# Shaping a minibinder against ribosomal protein eL30

The starting design is an 82-residue minibinder that rests its third and fourth helices against eL30, a protein of the eukaryotic large ribosomal subunit.

Target sequence: MVAAKKTKKSLESINSRLQLVMKSGKYVLGYKQTLKMIRQGKAKLVILANNCPALRKSEIGYYAMLAKTGVHHYSGNNIELGTACGKYYRVCTLAIIDPGDSDIIRSMPEQTGEK

Starting binder sequence: GALERFIQERIDKITELAEKVLSKEEFEQFLNILEIYEGDSRLRVEAVQKFFMRVPYPEEDAEEMAEIEDLIIEMAEAVKNQ

The predicted pose of the binder on its target:
Amino acid sequence: MVAAKKTKKSLESINSRLQLVMKSGKYVLGYKQTLKMIRQGKAKLVILANNCPALRKSEIGYYAMLAKTGVHHYSGNNIELGTACGKYYRVCTLAIIDPGDSDIIRSMPEQTGEK
Amino acid sequence: GALERFIQERIDKITELAEKVLSKEEFEQFLNILEIYEGDSRLRVEAVQKFFMRVPYPEEDAEEMAEIEDLIIEMAEAVKNQ
Repeated sequence: MVAAKKTKKSLESINSRLQLVMKSGKYVLGYKQTLKMIRQGKAKLVILANNCPALRKSEIGYYAMLAKTGVHHYSGNNIELGTACGKYYRVCTLAIIDPGDSDIIRSMPEQTGEK
Repeated sequence: GALERFIQERIDKITELAEKVLSKEEFEQFLNILEIYEGDSRLRVEAVQKFFMRVPYPEEDAEEMAEIEDLIIEMAEAVKNQ
């Protein structure tokens, strides 16, 4: 009950929080811009679709570790992530620069390494 | 102008990658879409977006498909910012 309910609610909350970032915050979409923002220290959170290629996940993870940027592994594929961003194209990687009115970054303490 | 060159460069790169990963039938369909919307960069970008939404993402072509995805994102955002 608790684990299943939390998982489903968290996914729905993430999509809503992401939509609020798209409306009120600053972000970049795509691998190149995401990597650039991580390396410049401007990325506050990175989101990866579940079908992001392994090499891209590894490279993002490495630079995110160096920059101490949180990485969230989205449970949906790049179609679902693109749709959550309000786009009519696939998005396998994105970076949030400024969450705006969204609490998406605070809502993910477990993703930022709180072991 | 500058937007049209930006888009054309990316369509050229997408075409090169697409020839490697699409079936012959899919590639011919892709080329037909480009011809239909010749002269209208915004419509070409939209058509390319819609076309590649239907293309499967096999693991053996995942890196090429992800590069096409990035090029599509670059074009779509450039058109939006104009």

Binder helix 4 supplies most of the interface, running from target Pro53 and Arg56 to target Lys87 and Tyr89. Helix 3 and the loop after it meet the target loop carrying Tyr89 and Arg90. All structures and binding outcomes here are computed, and none comes from an experiment.

Each variant is made from the working design, meaning the best so far, and is compared with it. Residues belong to the binder unless marked as the target's.

## Helices 3 and 4 across the target surface

Variant 1. Gln49 lies against target Tyr89, and Phe52 grazes target Arg90. What does Gln49→Trp + Phe52→Arg do in helix 3?

Prediction: Predicted binding is reduced. Trp49 meets target Tyr88, while Arg52 sits near target Arg90. Val55 and Tyr57 lose their contacts with that target arginine, and Met53 leaves target Tyr89. Repulsion between the arginines is a plausible cause, though the bulky tryptophan may contribute.

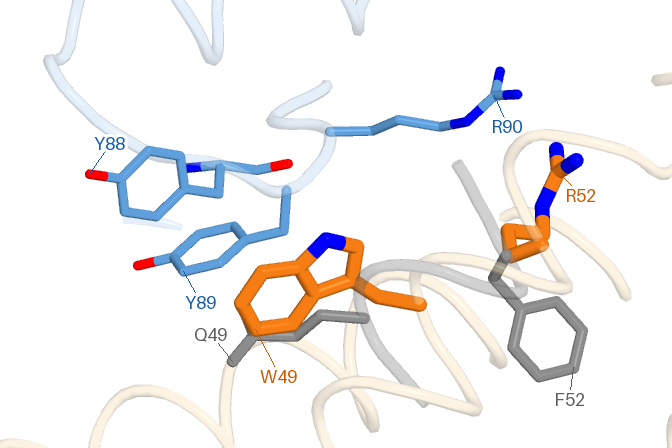
Gln49→Trp + Phe52→Arg, with old side chains in gray, new ones in orange, and target Tyr88, Tyr89 and Arg90 in blue. Only one of the repeated predictions is pictured each time, with dashes for its possible hydrogen bonds; the text follows the consensus of the predictions, so the two can differ.

Variant 2. In helix 4, Glu69 lies along target Arg90, Val91 and Cys92, hydrogen-bonding to the target's Asn78 and Cys92 backbone. Ile73 touches target Leu29 and Tyr89. How does Glu69→Phe + Ile73→Asp fare?

Prediction: Predicted affinity falls sharply, and the binder cannot be placed reliably. Removing hydrogen bonds and putting a charge on a hydrophobic patch could each be costly.

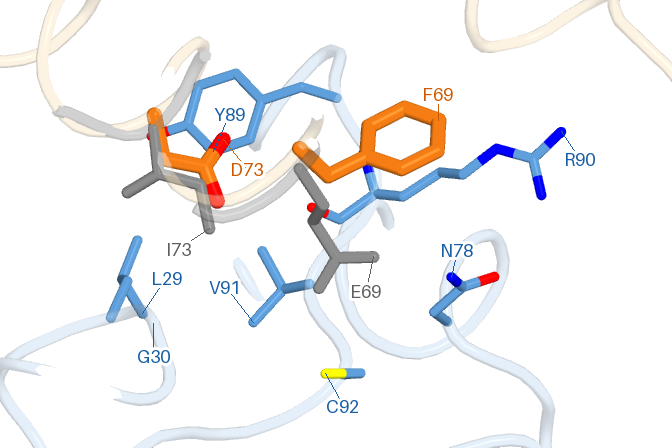
Glu69→Phe + Ile73→Asp, laid onto the earlier pose near target Leu29, Asn78, Tyr89 and Arg90.

Variant 3. Phe52 only brushes target Arg90, whereas Glu77 in helix 4 forms a salt bridge with target Lys87 and a hydrogen bond with target Tyr89. What follows from Phe52→Val + Glu77→Ile?

Prediction: The variant is inferior by the score. Val52 remains marginal and Ile77 finds no lasting partner, although Tyr57 gains a hydrogen bond to target Asn78. Losing the glutamate's polar contacts is the likelier cause.

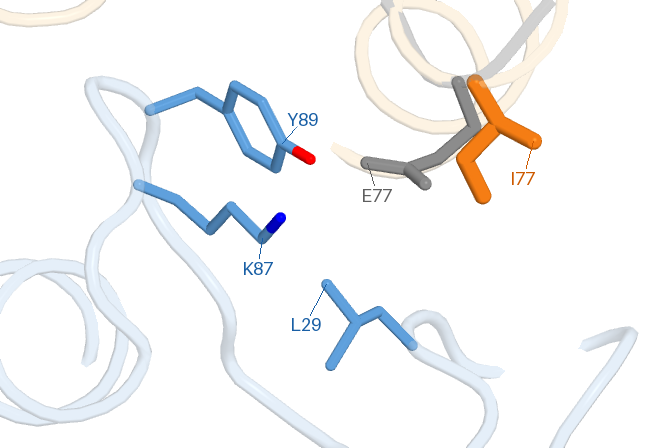
Glu77→Ile beside target Leu29, Lys87 and Tyr89.

Variant 4. Ala66 in helix 4 nestles against target Pro53 and Arg56, its backbone hydrogen-bonding to the latter. Asp70 pairs with that arginine, touches target Tyr31 and hydrogen-bonds to its backbone. What happens with Ala66→Asp + Asp70→Gln?

Prediction: The pair is predicted to destabilize the complex severely, and no dependable pose emerges. Aspartate may crowd the space alanine fits, while glutamine lacks the charge for a salt bridge.

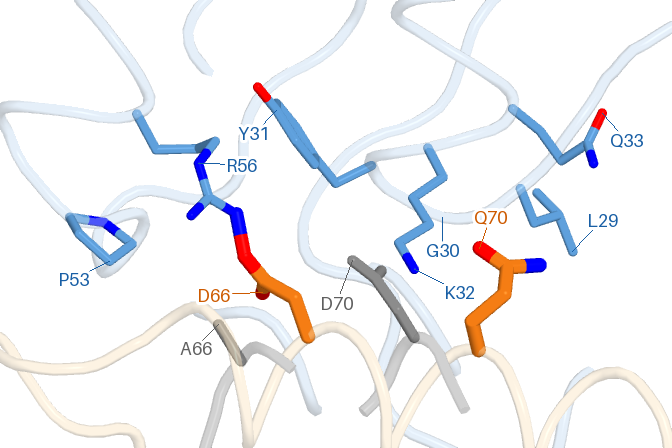
Ala66→Asp + Asp70→Gln near target Tyr31, Pro53 and Arg56.

Variant 5. At opposite ends of helix 4, Ala62 touches target Pro53 and Lys80 sits near target Lys87. What is expected of Ala62→Pro + Lys80→Glu?

Prediction: Predicted affinity rises, and this becomes the working design. Pro62 keeps the contact with target Pro53, and Glu80 forms a salt bridge with target Lys87. Glu77 gains a hydrogen bond to target Gln33, while Glu74 loses its bridge to target Lys32. Turning repulsion into attraction probably helps, though the proline's share is unknown.

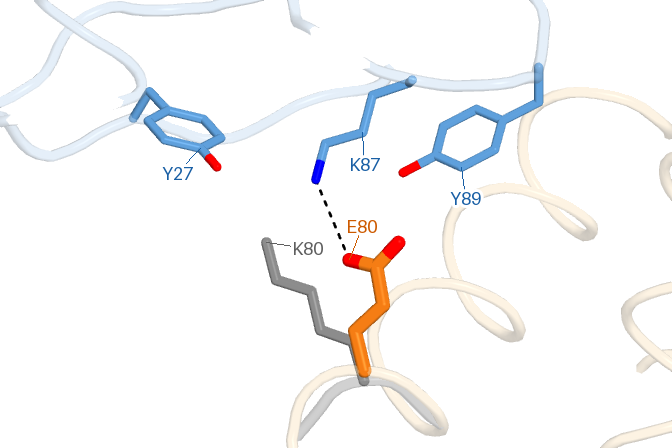
Lys80→Glu with target Tyr27, Lys87 and Tyr89.

## The target's tyrosine loop and basic side chains

Variant 6. Gln49 now only skims target Tyr88 and Tyr89. Does Gln49→Met make a difference?

Prediction: Predicted binding is essentially unchanged, so glutamine stays. Methionine settles against both rings, but the added contact brings no evident benefit.

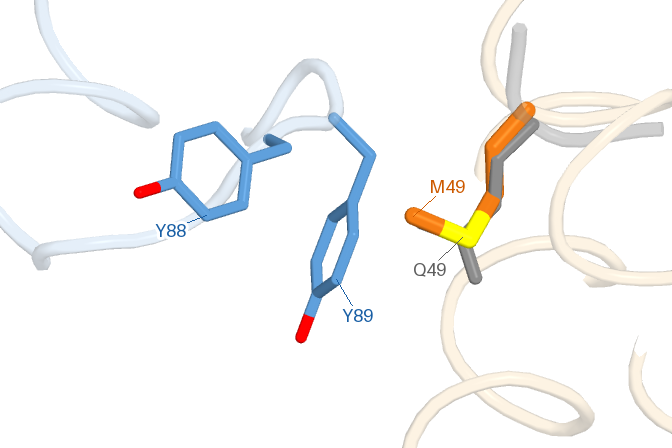
Gln49→Met beside target Tyr88 and Tyr89.

Variant 7. Met53 in helix 3 rests on target Ile79 and Tyr89, and Glu67 in helix 4 hardly reaches target Arg56. How does Met53→Arg + Glu67→Phe compare?

Prediction: It is inferior by the score. Arg53 trades the hydrophobic contacts for a hydrogen bond to target Thr83, and Phe67 stays peripheral. The trade may be unfavorable, as may removing an acid near a target arginine.

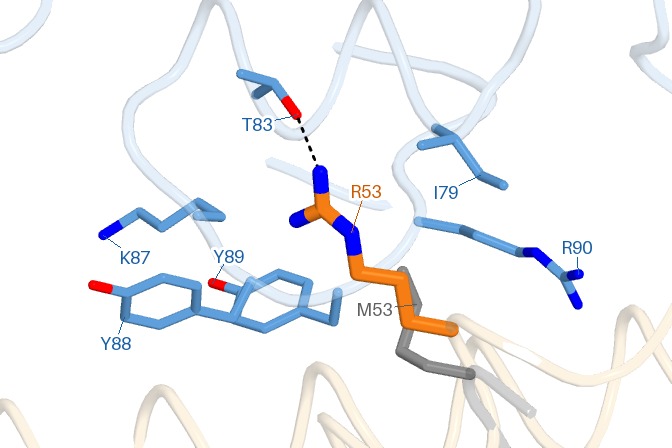
Met53→Arg among target Ile79, Thr83 and Tyr89.

Variant 8. Glu67 is at the fringe of target Arg56, and Glu80 pairs with target Lys87. What does Glu67→Gln + Glu80→Phe do?

Prediction: Predicted affinity falls. Gln67 remains at the fringe, Phe80 has no stable contact, and Glu77 loses its bond to target Gln33. This fits a useful salt bridge at position 80, without isolating it.

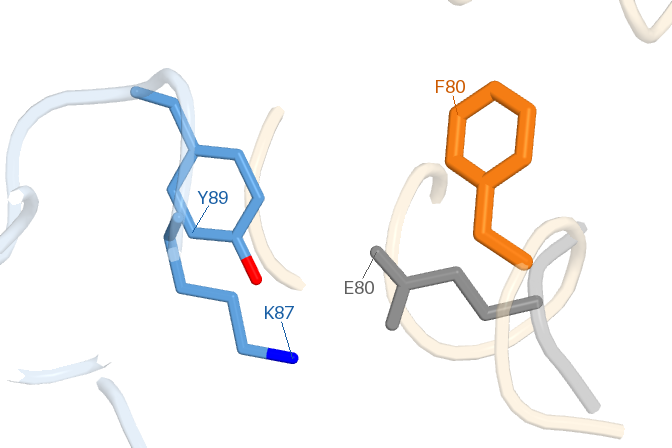
Glu80→Phe near target Lys87 and Tyr89.

Variant 9. Asp70 holds target Arg56 by a salt bridge and the backbone of target Tyr31 by a hydrogen bond. What is the effect of Asp70→Tyr alone?

Prediction: Predicted binding is greatly reduced. Tyr70 gives up both interactions and lies against target Gly30 and Lys32, while Glu67 pairs with that lysine. The site appears to suit a compact carboxylate much better than a large neutral ring.

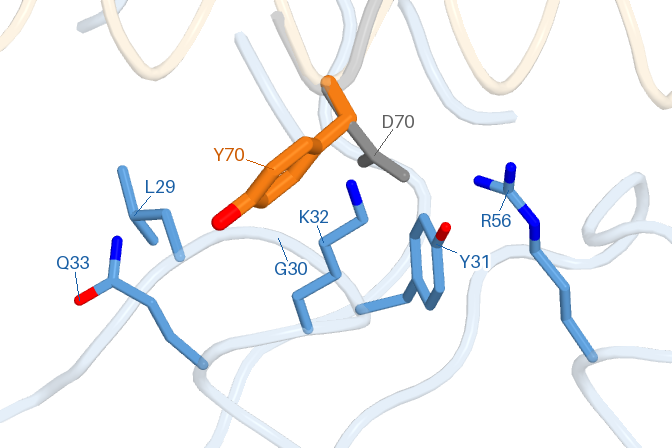
Asp70→Tyr with target Gly30, Tyr31, Lys32 and Arg56.

Variant 10. Ile73 contacts target Leu29, Tyr89 and Val91, and Ala76, a turn further along helix 4, touches the same tyrosine. What comes of Ile73→Asn + Ala76→Val?

Prediction: The variant is far inferior by the score. Both new residues touch target Tyr89, and Asn73 hydrogen-bonds to the backbone of target Arg90, but its contacts with target Leu29 and Val91 vanish. Among other shifts, Met53 leaves target Ile79. As in variant 2, a polar residue at 73 probably serves this patch poorly, though valine's extra bulk may also matter.

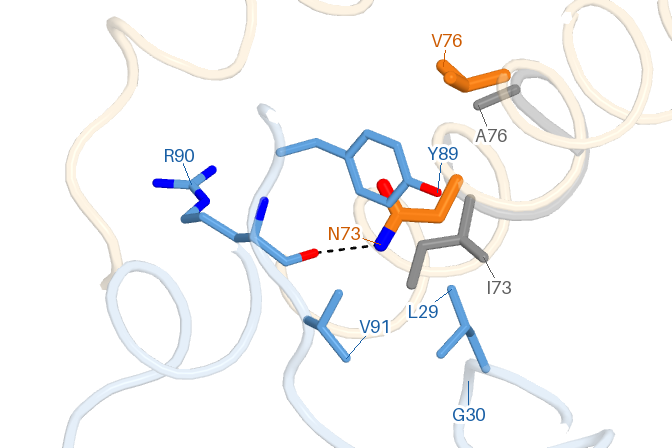
Ile73→Asn + Ala76→Val near target Leu29, Tyr89, Arg90 and Val91.

## An outlying loop and the face of helix 3

Variant 11. Ser23 sits in a loop with no persistent target contact. What does Ser23→Thr change?

Prediction: Predicted affinity holds about level, and serine is kept. Threonine also makes no contact, which probably explains the indifference.

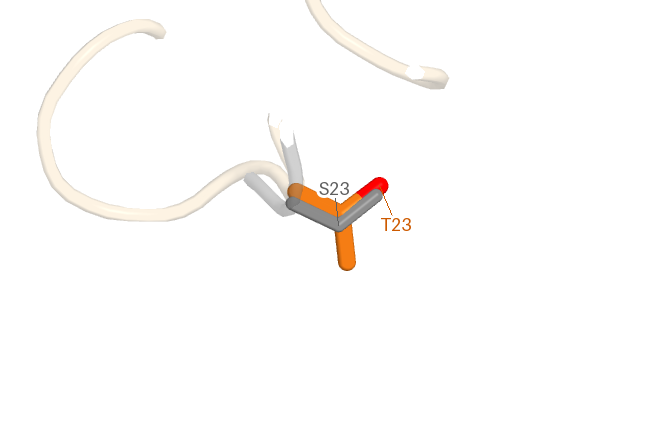
Ser23→Thr, with no target residue near enough to draw.

Variant 12. Gln49 grazes target Tyr88 and Tyr89, while Met53 lies on target Ile79 and Tyr89. How does Gln49→Met + Met53→Asn fare?

Prediction: It is about equal by the score and is not adopted. Met49 meets both tyrosines, and Asn53 hydrogen-bonds to the backbone of target Tyr88. Tyr57 moves from target Arg90 to target Pro53 and Asn78. These contacts may offset the loss of Met53's packing.

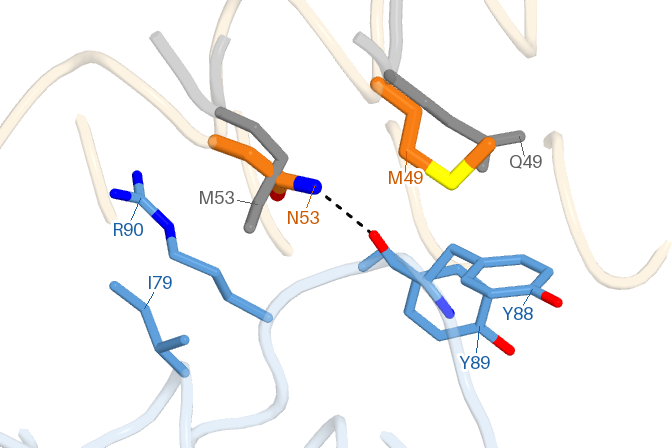
Gln49→Met + Met53→Asn with target Ile79, Tyr88, Tyr89 and Arg90.

Variant 13. Gln49 still makes only glancing contact with target Tyr88 and Tyr89. What happens with Gln49→Gly?

Prediction: The substitution is predicted to stabilize the complex and is carried forward. Gly49 itself touches little, but Glu46, Lys50 and Met53 all gain contact with target Tyr88. Removing the side chain may let helix 3 settle closer to that ring. The gain comes despite lost polar links from Glu63, Asp70 and Glu77 to target Arg56, Tyr31 and Gln33, respectively.

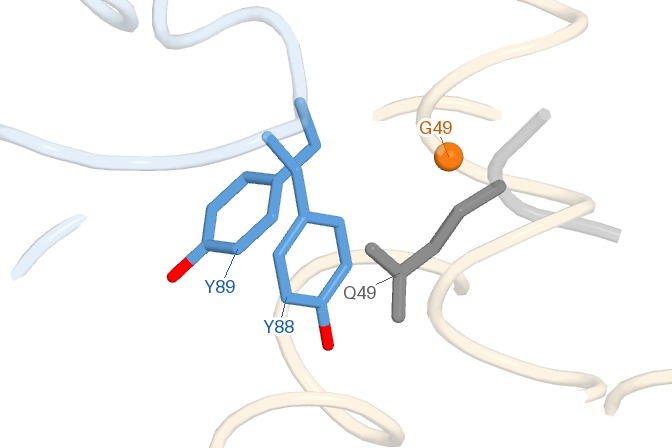
Gln49→Gly beside target Tyr88 and Tyr89.

Variant 14. Val45 in helix 3 now leans on target Tyr88. What is expected of Val45→Tyr?

Prediction: Predicted binding is reduced. Tyr45 merely brushes target Tyr89, Glu46 leaves target Tyr88, and Met53 leaves target Arg90. The larger ring probably disturbs the close fit of the helix.

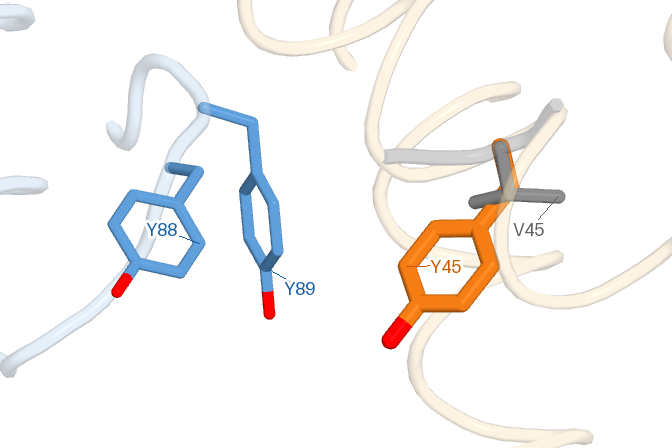
Val45→Tyr near target Tyr88 and Tyr89.

## Around target Pro53 and Arg90, and along the rim

Variant 15. Glu63 in helix 4 now lacks a regular partner. Glu69 still lies along target Arg90, Val91 and Cys92, hydrogen-bonded to the target's Asn78 and Cys92 backbone. What does Glu63→Met + Glu69→Asp do?

Prediction: Predicted binding is improved, and both substitutions enter the working design. Met63 reaches target Pro53. Asp69 exchanges the hydrogen bonds for a salt bridge with target Arg90, which Met65 now touches too. The new hydrophobic contacts, the charge pairing or both could be responsible.

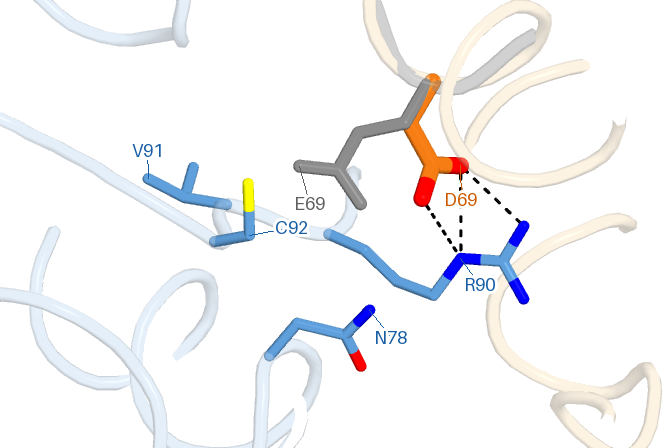
Glu69→Asp with target Asn78, Arg90, Val91 and Cys92.

Variant 16. Glu46 in helix 3 rests against target Tyr88. How does Glu46→Trp compare?

Prediction: Predicted binding is about unchanged, and glutamate remains. Tryptophan touches the same ring, suggesting that this contact gains little from an aromatic partner.

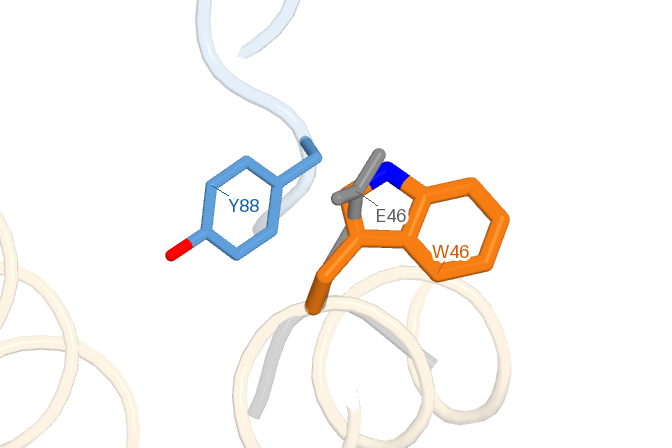
Glu46→Trp beside target Tyr88.

Variant 17. Gly49 lightly contacts target Tyr88 and Tyr89, and Pro62 sits on target Pro53. What follows from Gly49→Asp + Pro62→Trp?

Prediction: Predicted affinity falls steeply. Asp49 meets target Tyr89, Trp62 spreads over target Tyr31, Pro53 and Arg56, and Ala66 and Asp70 gain contacts nearby. However, Val45, Glu46 and Lys50 all lose interactions with target Tyr88. Either substitution may shift the binder and pull helix 3 off that ring.

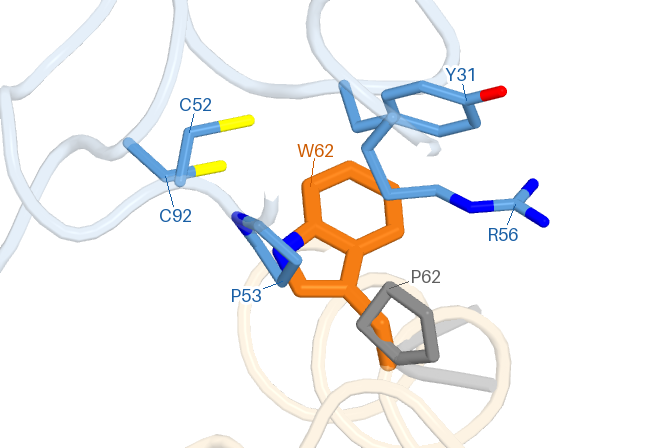
Pro62→Trp near target Tyr31, Pro53 and Arg56, with the old binder laid onto the new pose.

Variant 18. Pro62 touches target Pro53, and Glu74 in helix 4 is again paired with target Lys32. What is the effect of Pro62→Asp + Glu74→Asp?

Prediction: The variant is roughly level by the score, so the working design stands. Asp74 preserves the salt bridge. Asp62 loses contact, but Asp61 takes up target Pro53 and hydrogen-bonds to the backbone of target Ala54, perhaps compensating.

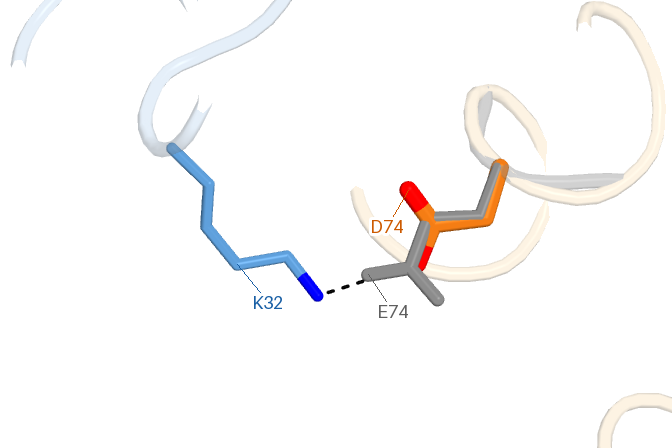
Glu74→Asp beside target Lys32.

## The whole interface

The best design overall is variant 15, which carries Gln49→Gly + Ala62→Pro + Glu63→Met + Glu69→Asp + Lys80→Glu. It is far superior to the start by the score, and its interface is modelled with confidence.

Final binder sequence: GALERFIQERIDKITELAEKVLSKEEFEQFLNILEIYEGDSRLRVEAVGKFFMRVPYPEEDPMEMAEIDDLIIEMAEAVENQ

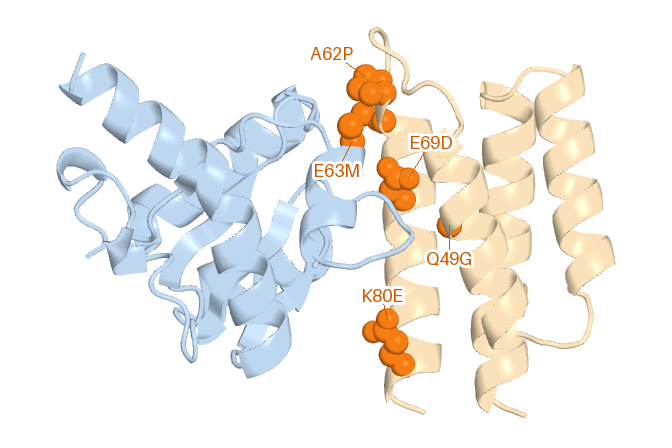
The final complex, with the target pale blue, the binder pale orange and side chains that differ from the start as orange spheres.

The predictions favor a hydrophobic center: Ile73 on target Leu29 and Tyr89, Ile72 and Ala76 on that same tyrosine, and Met53 between target Ile79 and the tyrosine loop. Asparagine at 53 is tolerated alongside Met49. Pro62 and Met63 cover target Pro53, although the proline appears replaceable.

Around this center, they favor acids facing the target's basic residues. Asp69, Asp70, Glu74 and Glu80 pair with target Arg90, Arg56, Lys32 and Lys87, respectively, with the most direct evidence at Asp70. On helix 3, they favor glycine at 49, with Val45, Glu46 and Lys50 gathered around target Tyr88.

The predictions argue against large rings at 45 and 70. Less certainly, because the substitutions come in pairs, they disfavor polar residues at 73, arginine at 52 or 53, aspartate at 49 or 66, large rings at 62 or 69, and hydrophobic replacements for the acids at 77 and 80. Extra contact from a bigger side chain is not enough to raise predicted affinity, especially when it displaces the contacts of its neighbors.